A proline near the target's C terminus marks this binding site, standing where a loop gives way to a short strand, with a helical surface alongside. The target is a viral protein annotated as a transcription regulator PadR N-terminal domain-containing protein, and the binder is a 63-residue minibinder.

Target sequence: MRLIPQDWRELSALERDVLVGFAAHDEPTTTYQIYTEVNPEKDPNSVYKPARKLKEKGYLEQVAEGDENYEGDPVQITDKGRDLVKQAVVDPALKVK

Starting binder sequence: MLEIKIEYGTIPYVFEVSATSVEGIVRESRERLREMGVWPPLRRYMLKQIRAAAREMLAEMAQ

The predicted pose of the binder on its target:
């Protein structure tokens, strides 16, 4: 039986969704882009706070300085964040039947 | 038939595909995950993992 990592369990549902959203990208992307993919029907600020918390925990990192006149700065998932997602999204098991 | 199992947290997603190529496996998996209501960003991430696993499996079988 595989246990869910405690660090994953401590994330809010939205933090988990945001982290998975960033993990799905191979290149840096913006928090606004993740917002549009996660839940565009809600206020963009609903994603910015979880993203900030993920950065504080070391799961996301800012790649370049933000532009004060534009939405979002380039952000990417760190190795720490990617490892956590791999633990929470168990590698596929493929079996010939 | 190839059975694919992938878990998100405690939730298992299990389905079968009949394709024999990496791209065919990914294509069928996308449709199955969409039918099961898997949220698009999670689906995209899962498909990345499925593609890698399919590549590994087929390479092993070709030895």
């Amino acid at each position: 039986m595989r246990l869910i990592p405690q660090d994953w369990r401590e994330l809010s549902a939205l933090e988990r969704d945001v982290l998975v959203g960033f993990a799905a990208h191979d290149e840096p992307t913006t928090t606004y882009q993740i917002y549009t993919e996660v839940n565009p029907e809600k206020d963009p600020n609903s994603v910015y706070k979880p993203a900030r918390k993920l950065k504080e925990k070391g799961y996301l990192e800012q790649v370049a300085e933000g532009d004060e006149n534009y939405e979002g700065d380039p952000v990417q998932i760190t190795d720490k964040g990617r490892d956590l997602v791999k633990q929470a999204v168990v590698d596929p098991a493929l079996k010939v039947k | 038939m190839l059975e694919i199992k992938i878990e998100y947290g405690t939730i298992p997603y299990v389905f079968e595909v009949s394709a024999t190529s990496v791209e065919g496996i990914v294509r069928e998996s996308r449709e199955r995950l969409r039918e099961m209501g898997v949220w698009p960003p999670l689906r995209r991430y899962m498909l990345k993992q499925i593609r890698a696993a399919a590549r590994e499996m087929l390479a092993e079988m070709a030895q």

In the starting model, the binder's first strand and the loop after it form backbone hydrogen bonds along target A88 to K97, the stretch containing that proline, P92. The binder's second helix lies across target V20, A24, V89, P92 and L94. All structures and binding outcomes here are computed predictions, and none has been confirmed by measurement.

The first variant is I6T+Q49L. In the starting design, I6 on the binder's first strand touches target V89 and P92, and Q49 on its second helix also meets P92. Predicted affinity after I6T+Q49L is greatly reduced. The model cannot place this variant reliably, so there are no new contacts to interpret and neither change can be singled out. The starting design remains the running best.

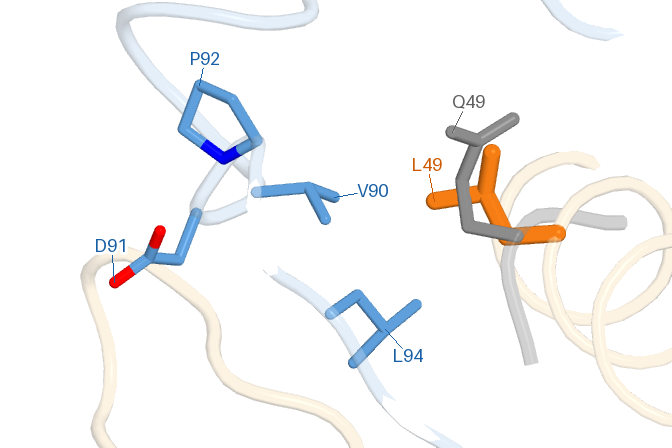
Q49L beside target V90, D91, P92 and L94, with the old side chain in gray, the new one in orange and target residues in blue. Dashes in these pictures mark polar contacts in a single prediction; only those that persist from model to model count as bonds in the text.

I6T alone puts a smaller, polar side chain in place of the isoleucine lying against target V89 and P92. This variant's affinity is estimated to be far higher than that of the running best. The pose shifts, and T6 now touches target R2. Binder E7 gains a hydrogen bond to target W8 and a salt bridge to R16, and binder Y8 hydrogen-bonds to target D17, while the binder's N terminus gives up some contacts. The new polar network may explain the gain, and I6T is carried forward.

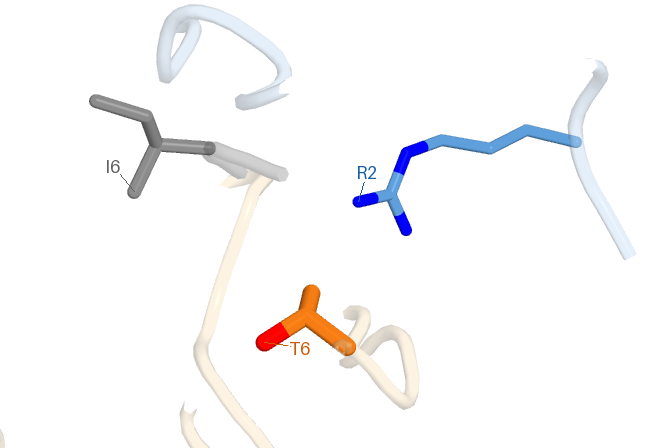
I6T near target R2, with the old binder laid onto the new pose.

W39S removes a large ring from a binder loop, where it rests on target D17, V20 and V38. In predicted binding, the variant is severely impaired. Serine makes no lasting contact with the target, and although some contacts form elsewhere, the hydrogen bonds from binder E7 to target W8 and binder Y45 to target D91 disappear. This particular pose seems to depend on the tryptophan, and the change is dropped.

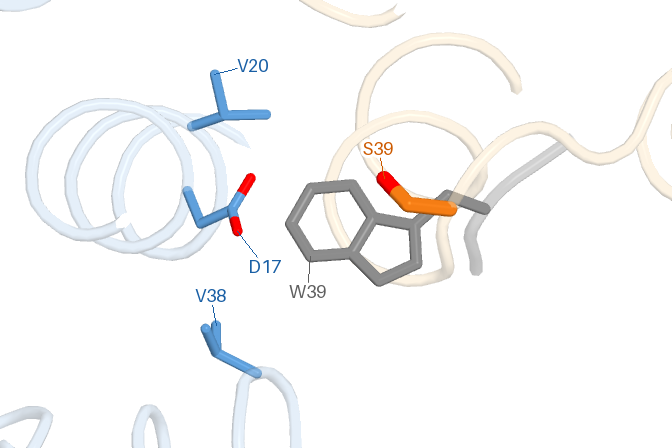
W39S with target D17, V20 and V38.

K5A+M57I alters first-strand K5, whose backbone hydrogen-bonds to target R2, and second-helix M57, which touches target L94 and V96. Introduced into this binder, the pair is predicted to impair binding. The pose moves, with A5 pairing backbone to backbone with target A93 and I57 reaching only L94. The polar links from binder E7 and Y8 to target W8, R16 and D17 are lost, but how much that costs is unclear. Neither change is kept.

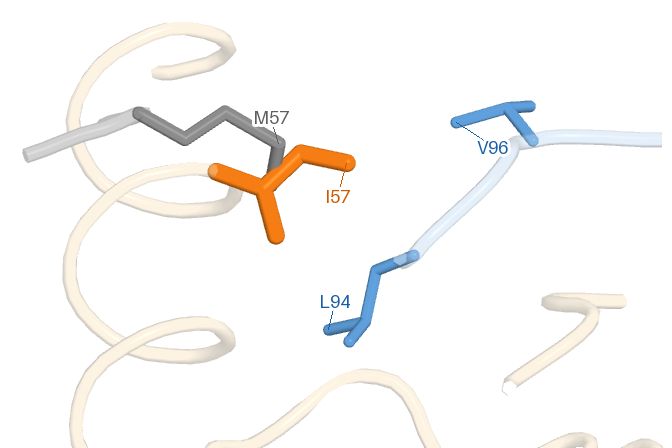
M57I with target L94 and V96.

V14L+E16N lies on the binder's second strand, where V14 only grazes target A93 and K95, and E16 leans on K95. The variant's modelled grip on the target loosens sharply. No dependable pose emerges, so contacts cannot explain the result. Both new residues generally favor strands less than those they replace, which may contribute. The running best stands.

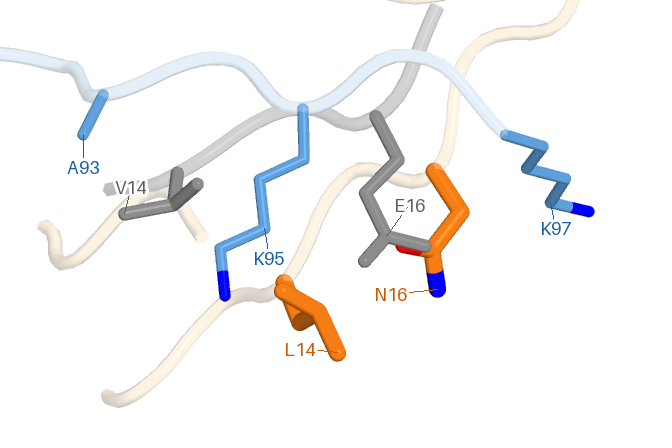
V14L and E16N near target A93, K95 and K97.

I4L+P41N changes binder I4, a first-strand residue touching target R2, and binder P41, which meets target V38 from the start of the second helix. The prediction for this pair is a major setback. Again the model finds no reliable placement. Losing a strand-favoring branched residue or a rigid proline could unsettle the binder, but the two effects cannot be separated, and both changes are discarded.

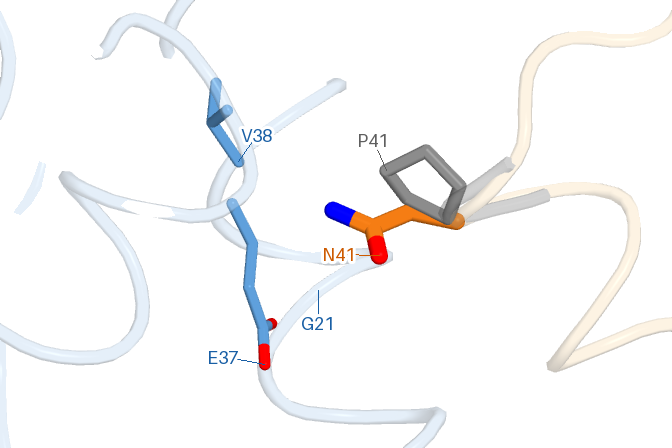
P41N near target G21, E37 and V38.

V22P+L58E changes a residue in each binder helix, neither in steady contact with the target. Computed affinity after these changes is improved. The new residues also stay clear of the target, yet the pose shifts. Binder M1 regains its backbone hydrogen bond to target K97, and binder L2 returns to target L94 and K95, while the polar links to target W8, R16 and D17 are lost. The effect is presumably indirect and cannot be assigned to either change. Both join I6T in the running best.

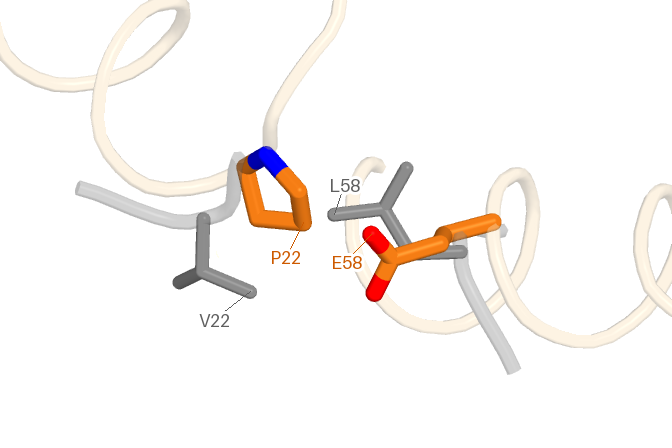
V22P and L58E, with no target residue close enough to be drawn.

In E7K+T10G, the original glutamate forms a salt bridge with target R2 and a backbone hydrogen bond with V90, while the loop threonine touches target I4. The variant's affinity is estimated to be far below that of the running best. K7 keeps the V90 contacts but not the salt bridge, G10 has no steady partner, and binder G9 loses its hydrogen bond to target R2. A positive charge near that arginine and a more flexible loop are both plausible causes. The pair is rejected.

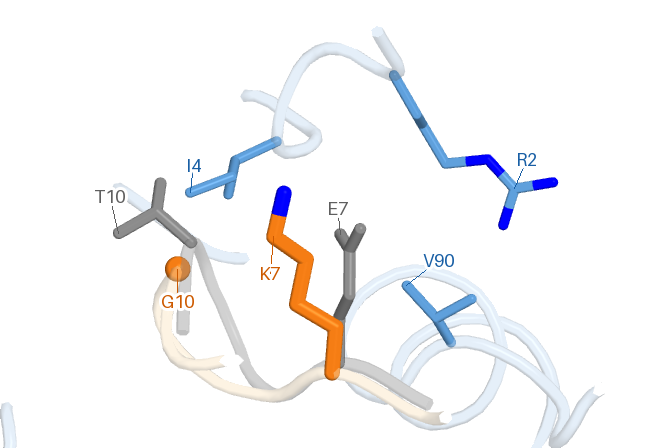
E7K and T10G with target R2, I4 and V90.

W39R+Q49L replaces the tryptophan covering target D17, V20 and V38 and the glutamine beside target P92. In predicted binding, the variant is essentially unchanged. R39 makes no steady contact, while L49 still meets P92. Binder P41 and Y45 pick up target V38 and V20, perhaps standing in for the ring, although binder L42 and M46 leave target V89. The running best is retained.

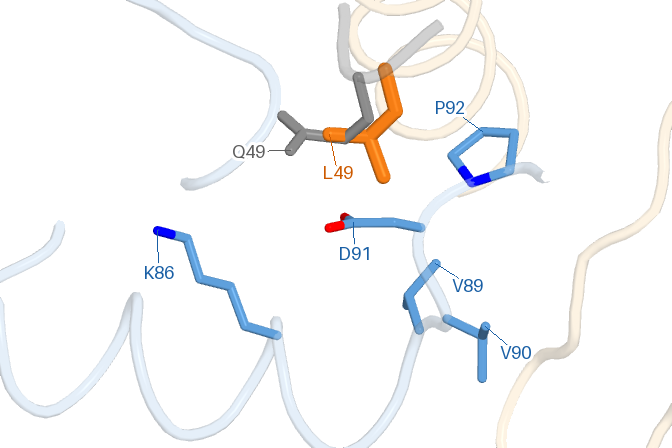
Q49L with target K86, V89, V90, D91 and P92.

E3R reverses the charge of a first-strand residue that pairs with the backbone of target K95 and forms a salt bridge with K97. Introduced into this binder, it has little predicted effect on binding. R3 keeps the backbone bond and still lies against K97, despite their like charges. Strand pairing probably matters more here than the salt bridge. The change is not adopted.

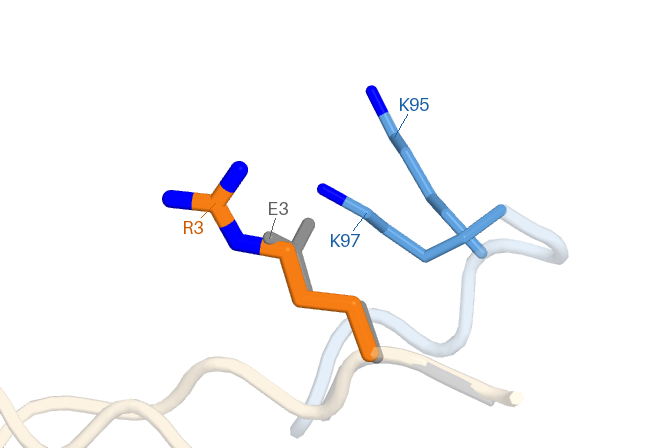
E3R with target K95 and K97.

K48H+Q49E alters neighbors on the second helix. K48 hydrogen-bonds to the backbone of target A23, touches A24 and forms a salt bridge with D26, close to the like charge of R82; Q49 meets target P92. The variant's modelled grip loosens greatly. H48 hydrogen-bonds to target D26 but no longer reaches A23 or A24. E49 gains a salt bridge with target K86 but sits near the negative D91. The loss of lysine's reach and charge, or repulsion at position 49, may be responsible, and both changes are dropped.

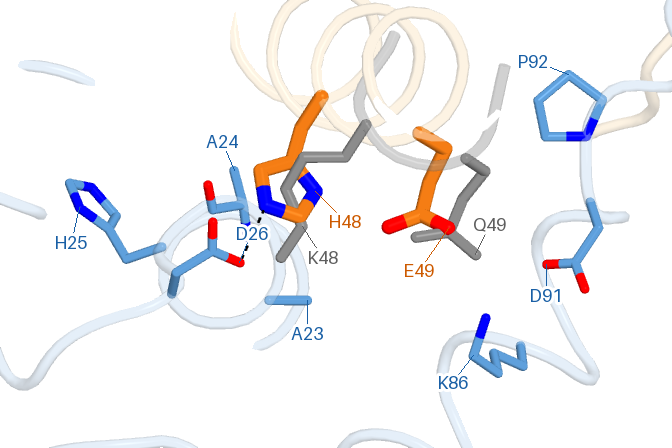
K48H and Q49E with target A23, A24, D26, K86, D91 and P92.

I4Y+T6V acts on the first strand, where binder I4 touches target L94, and T6 contacts target P92 and hydrogen-bonds to the backbone of V90. The computed result is a large setback. Y4 lies against target D91 and P92 instead, V6 has no steady contact, and the salt bridges of binder E3 and E7 vanish. Valine resembles threonine in shape but lacks its hydroxyl, and tyrosine may be too bulky, so either could disturb the strand. Neither is kept.

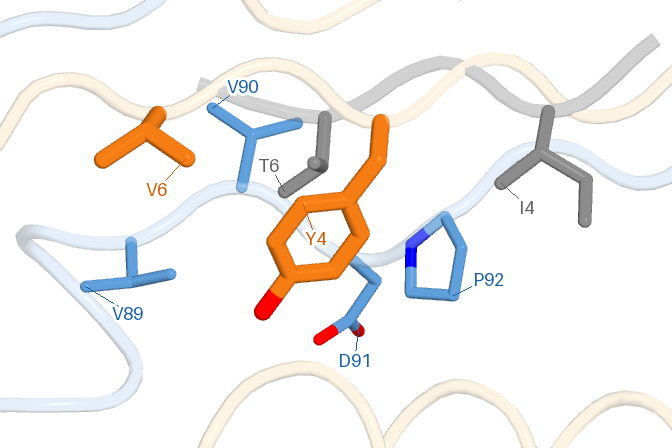
I4Y and T6V with target V89, V90, D91 and P92, the old binder laid onto the new pose.

Q49L alone makes the helix residue beside target P92 hydrophobic. Predicted affinity after this change is greatly reduced, and glutamine stays. Leucine still touches P92, and the only loss is between binder L42 and target V89, which hardly explains so large an effect. A polar amide may better suit the neighborhood of target K86 and D91. The neutral result for W39R+Q49L on the same background suggests that W39R offsets this cost.

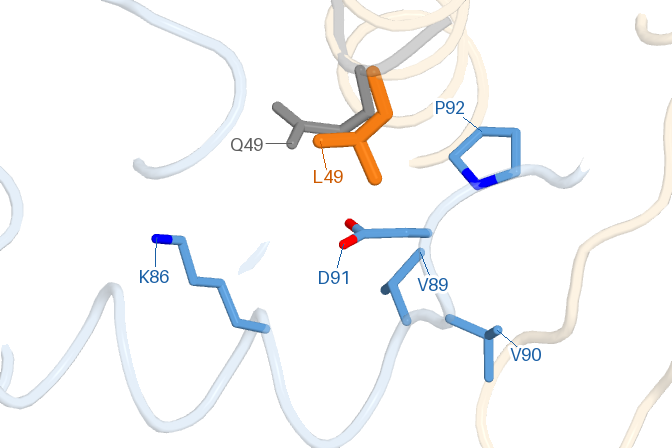
Q49L beside target P92, with K86, V89, V90 and D91 also drawn.

K5R+W39S changes the strand lysine that pairs with the backbone of target A93 and the loop tryptophan over target D17, V20 and V38. The variant's affinity is estimated to be higher than that of the running best. R5 keeps the backbone bond, and S39 has no lasting contact. Binder P41, R44 and Y45 gain contacts with target V38, E37 and V20, respectively, as though the helix settles in once the ring is gone. W39S alone fares badly in the earlier pose, so the difference may lie in the new background or in K5R. Both changes are carried forward.

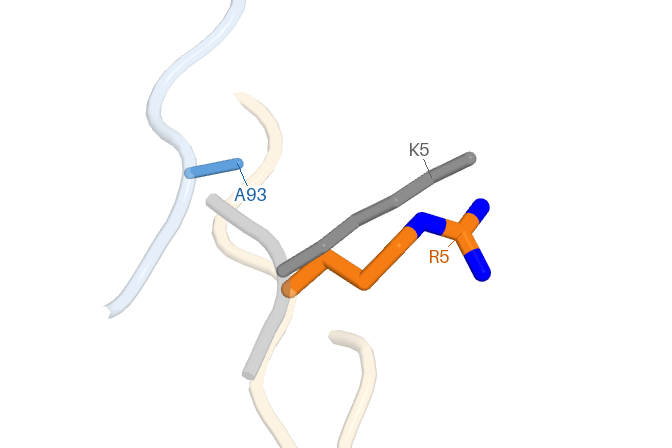
K5R with target A93.

In Y8M+G9V, the original tyrosine rests against target W8 and V89, and the loop glycine's backbone hydrogen-bonds to target R2 and A88. In predicted binding, the variant is strongly impaired. M8 only brushes target W8, A88 and V89. V9 keeps the A88 bond and adds contact with target I4, W8 and A88, but loses the bond to R2. The added contacts apparently cannot make up for the missing ring, the missing glycine, or both. The running best is unchanged.

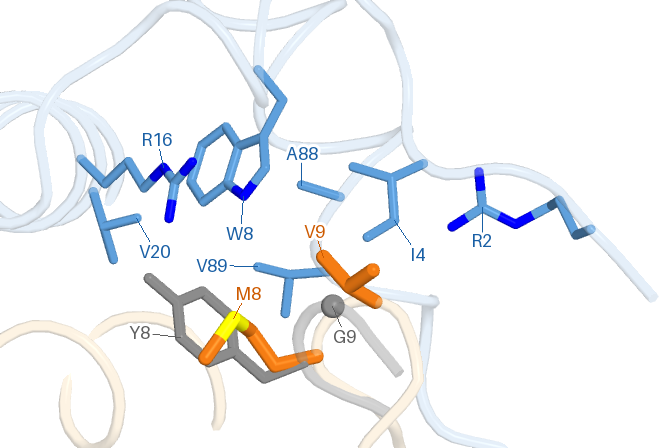
Y8M and G9V with target R2, I4, W8, A88 and V89.

L2Q+E3K alters the start of the first strand, where L2 lies against target L94, K95 and V96, and E3 bonds with target K95 and K97. Introduced into this binder, the pair is predicted to impair binding severely. Both new residues merely skim the target strand, and binder E16 loses its salt bridge to target K97. Since E3R is tolerated, losing the hydrophobic leucine is the likelier cause, though no variant isolates it. Both changes are discarded.

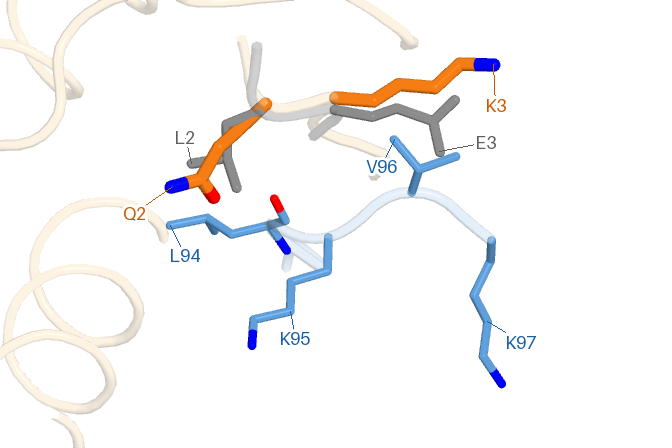
L2Q and E3K with target L94, K95, V96 and K97.

The best design overall carries K5R+I6T+V22P+W39S+L58E. It is predicted to bind far better than the starting design, and its interface is modelled with confidence.

Final binder sequence: MLEIRTEYGTIPYVFEVSATSPEGIVRESRERLREMGVSPPLRRYMLKQIRAAAREMEAEMAQ

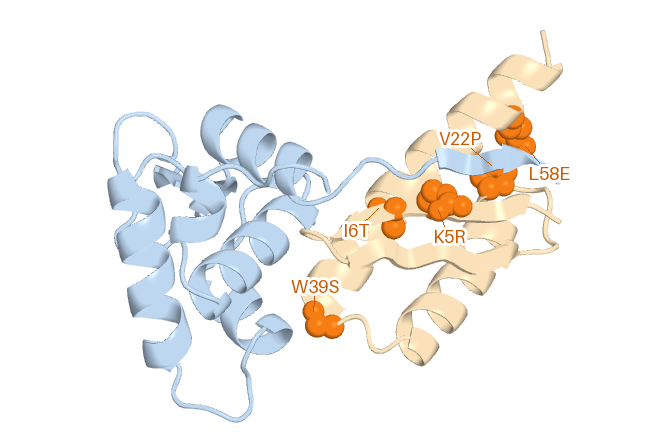
The whole final complex, with the target in pale blue, the binder in pale orange and side chains that differ from the start as orange spheres.

For this target, the predictions favor a binder strand and adjoining loop that pair with the backbone from target A88 to K97. Along that strand, they favor aliphatic side chains at binder positions 2 and 4 against target L94, threonine at 6 to hydrogen-bond with target V90, an acid at 7 facing target R2, and an aromatic ring at 8 against target W8, followed by glycine. Apart from the threonine, these preferences rest on paired changes. Binder position 3 accepts either glutamate or arginine with its backbone pairing intact.

On the second helix, the favored design covers target V20, V89 and P92 with binder L42, Y45, M46 and I50, offers lysine at 48 to target D26, and keeps a neutral, polar glutamine at 49. Tryptophan at binder position 39 appears dispensable when the helix takes over its contacts with target V20 and V38. The predictions argue against leucine at 49 on its own, and against combinations that strip the first strand of its hydrophobic contacts, crowd it with a large ring at position 4, or turn a positive charge toward target R2.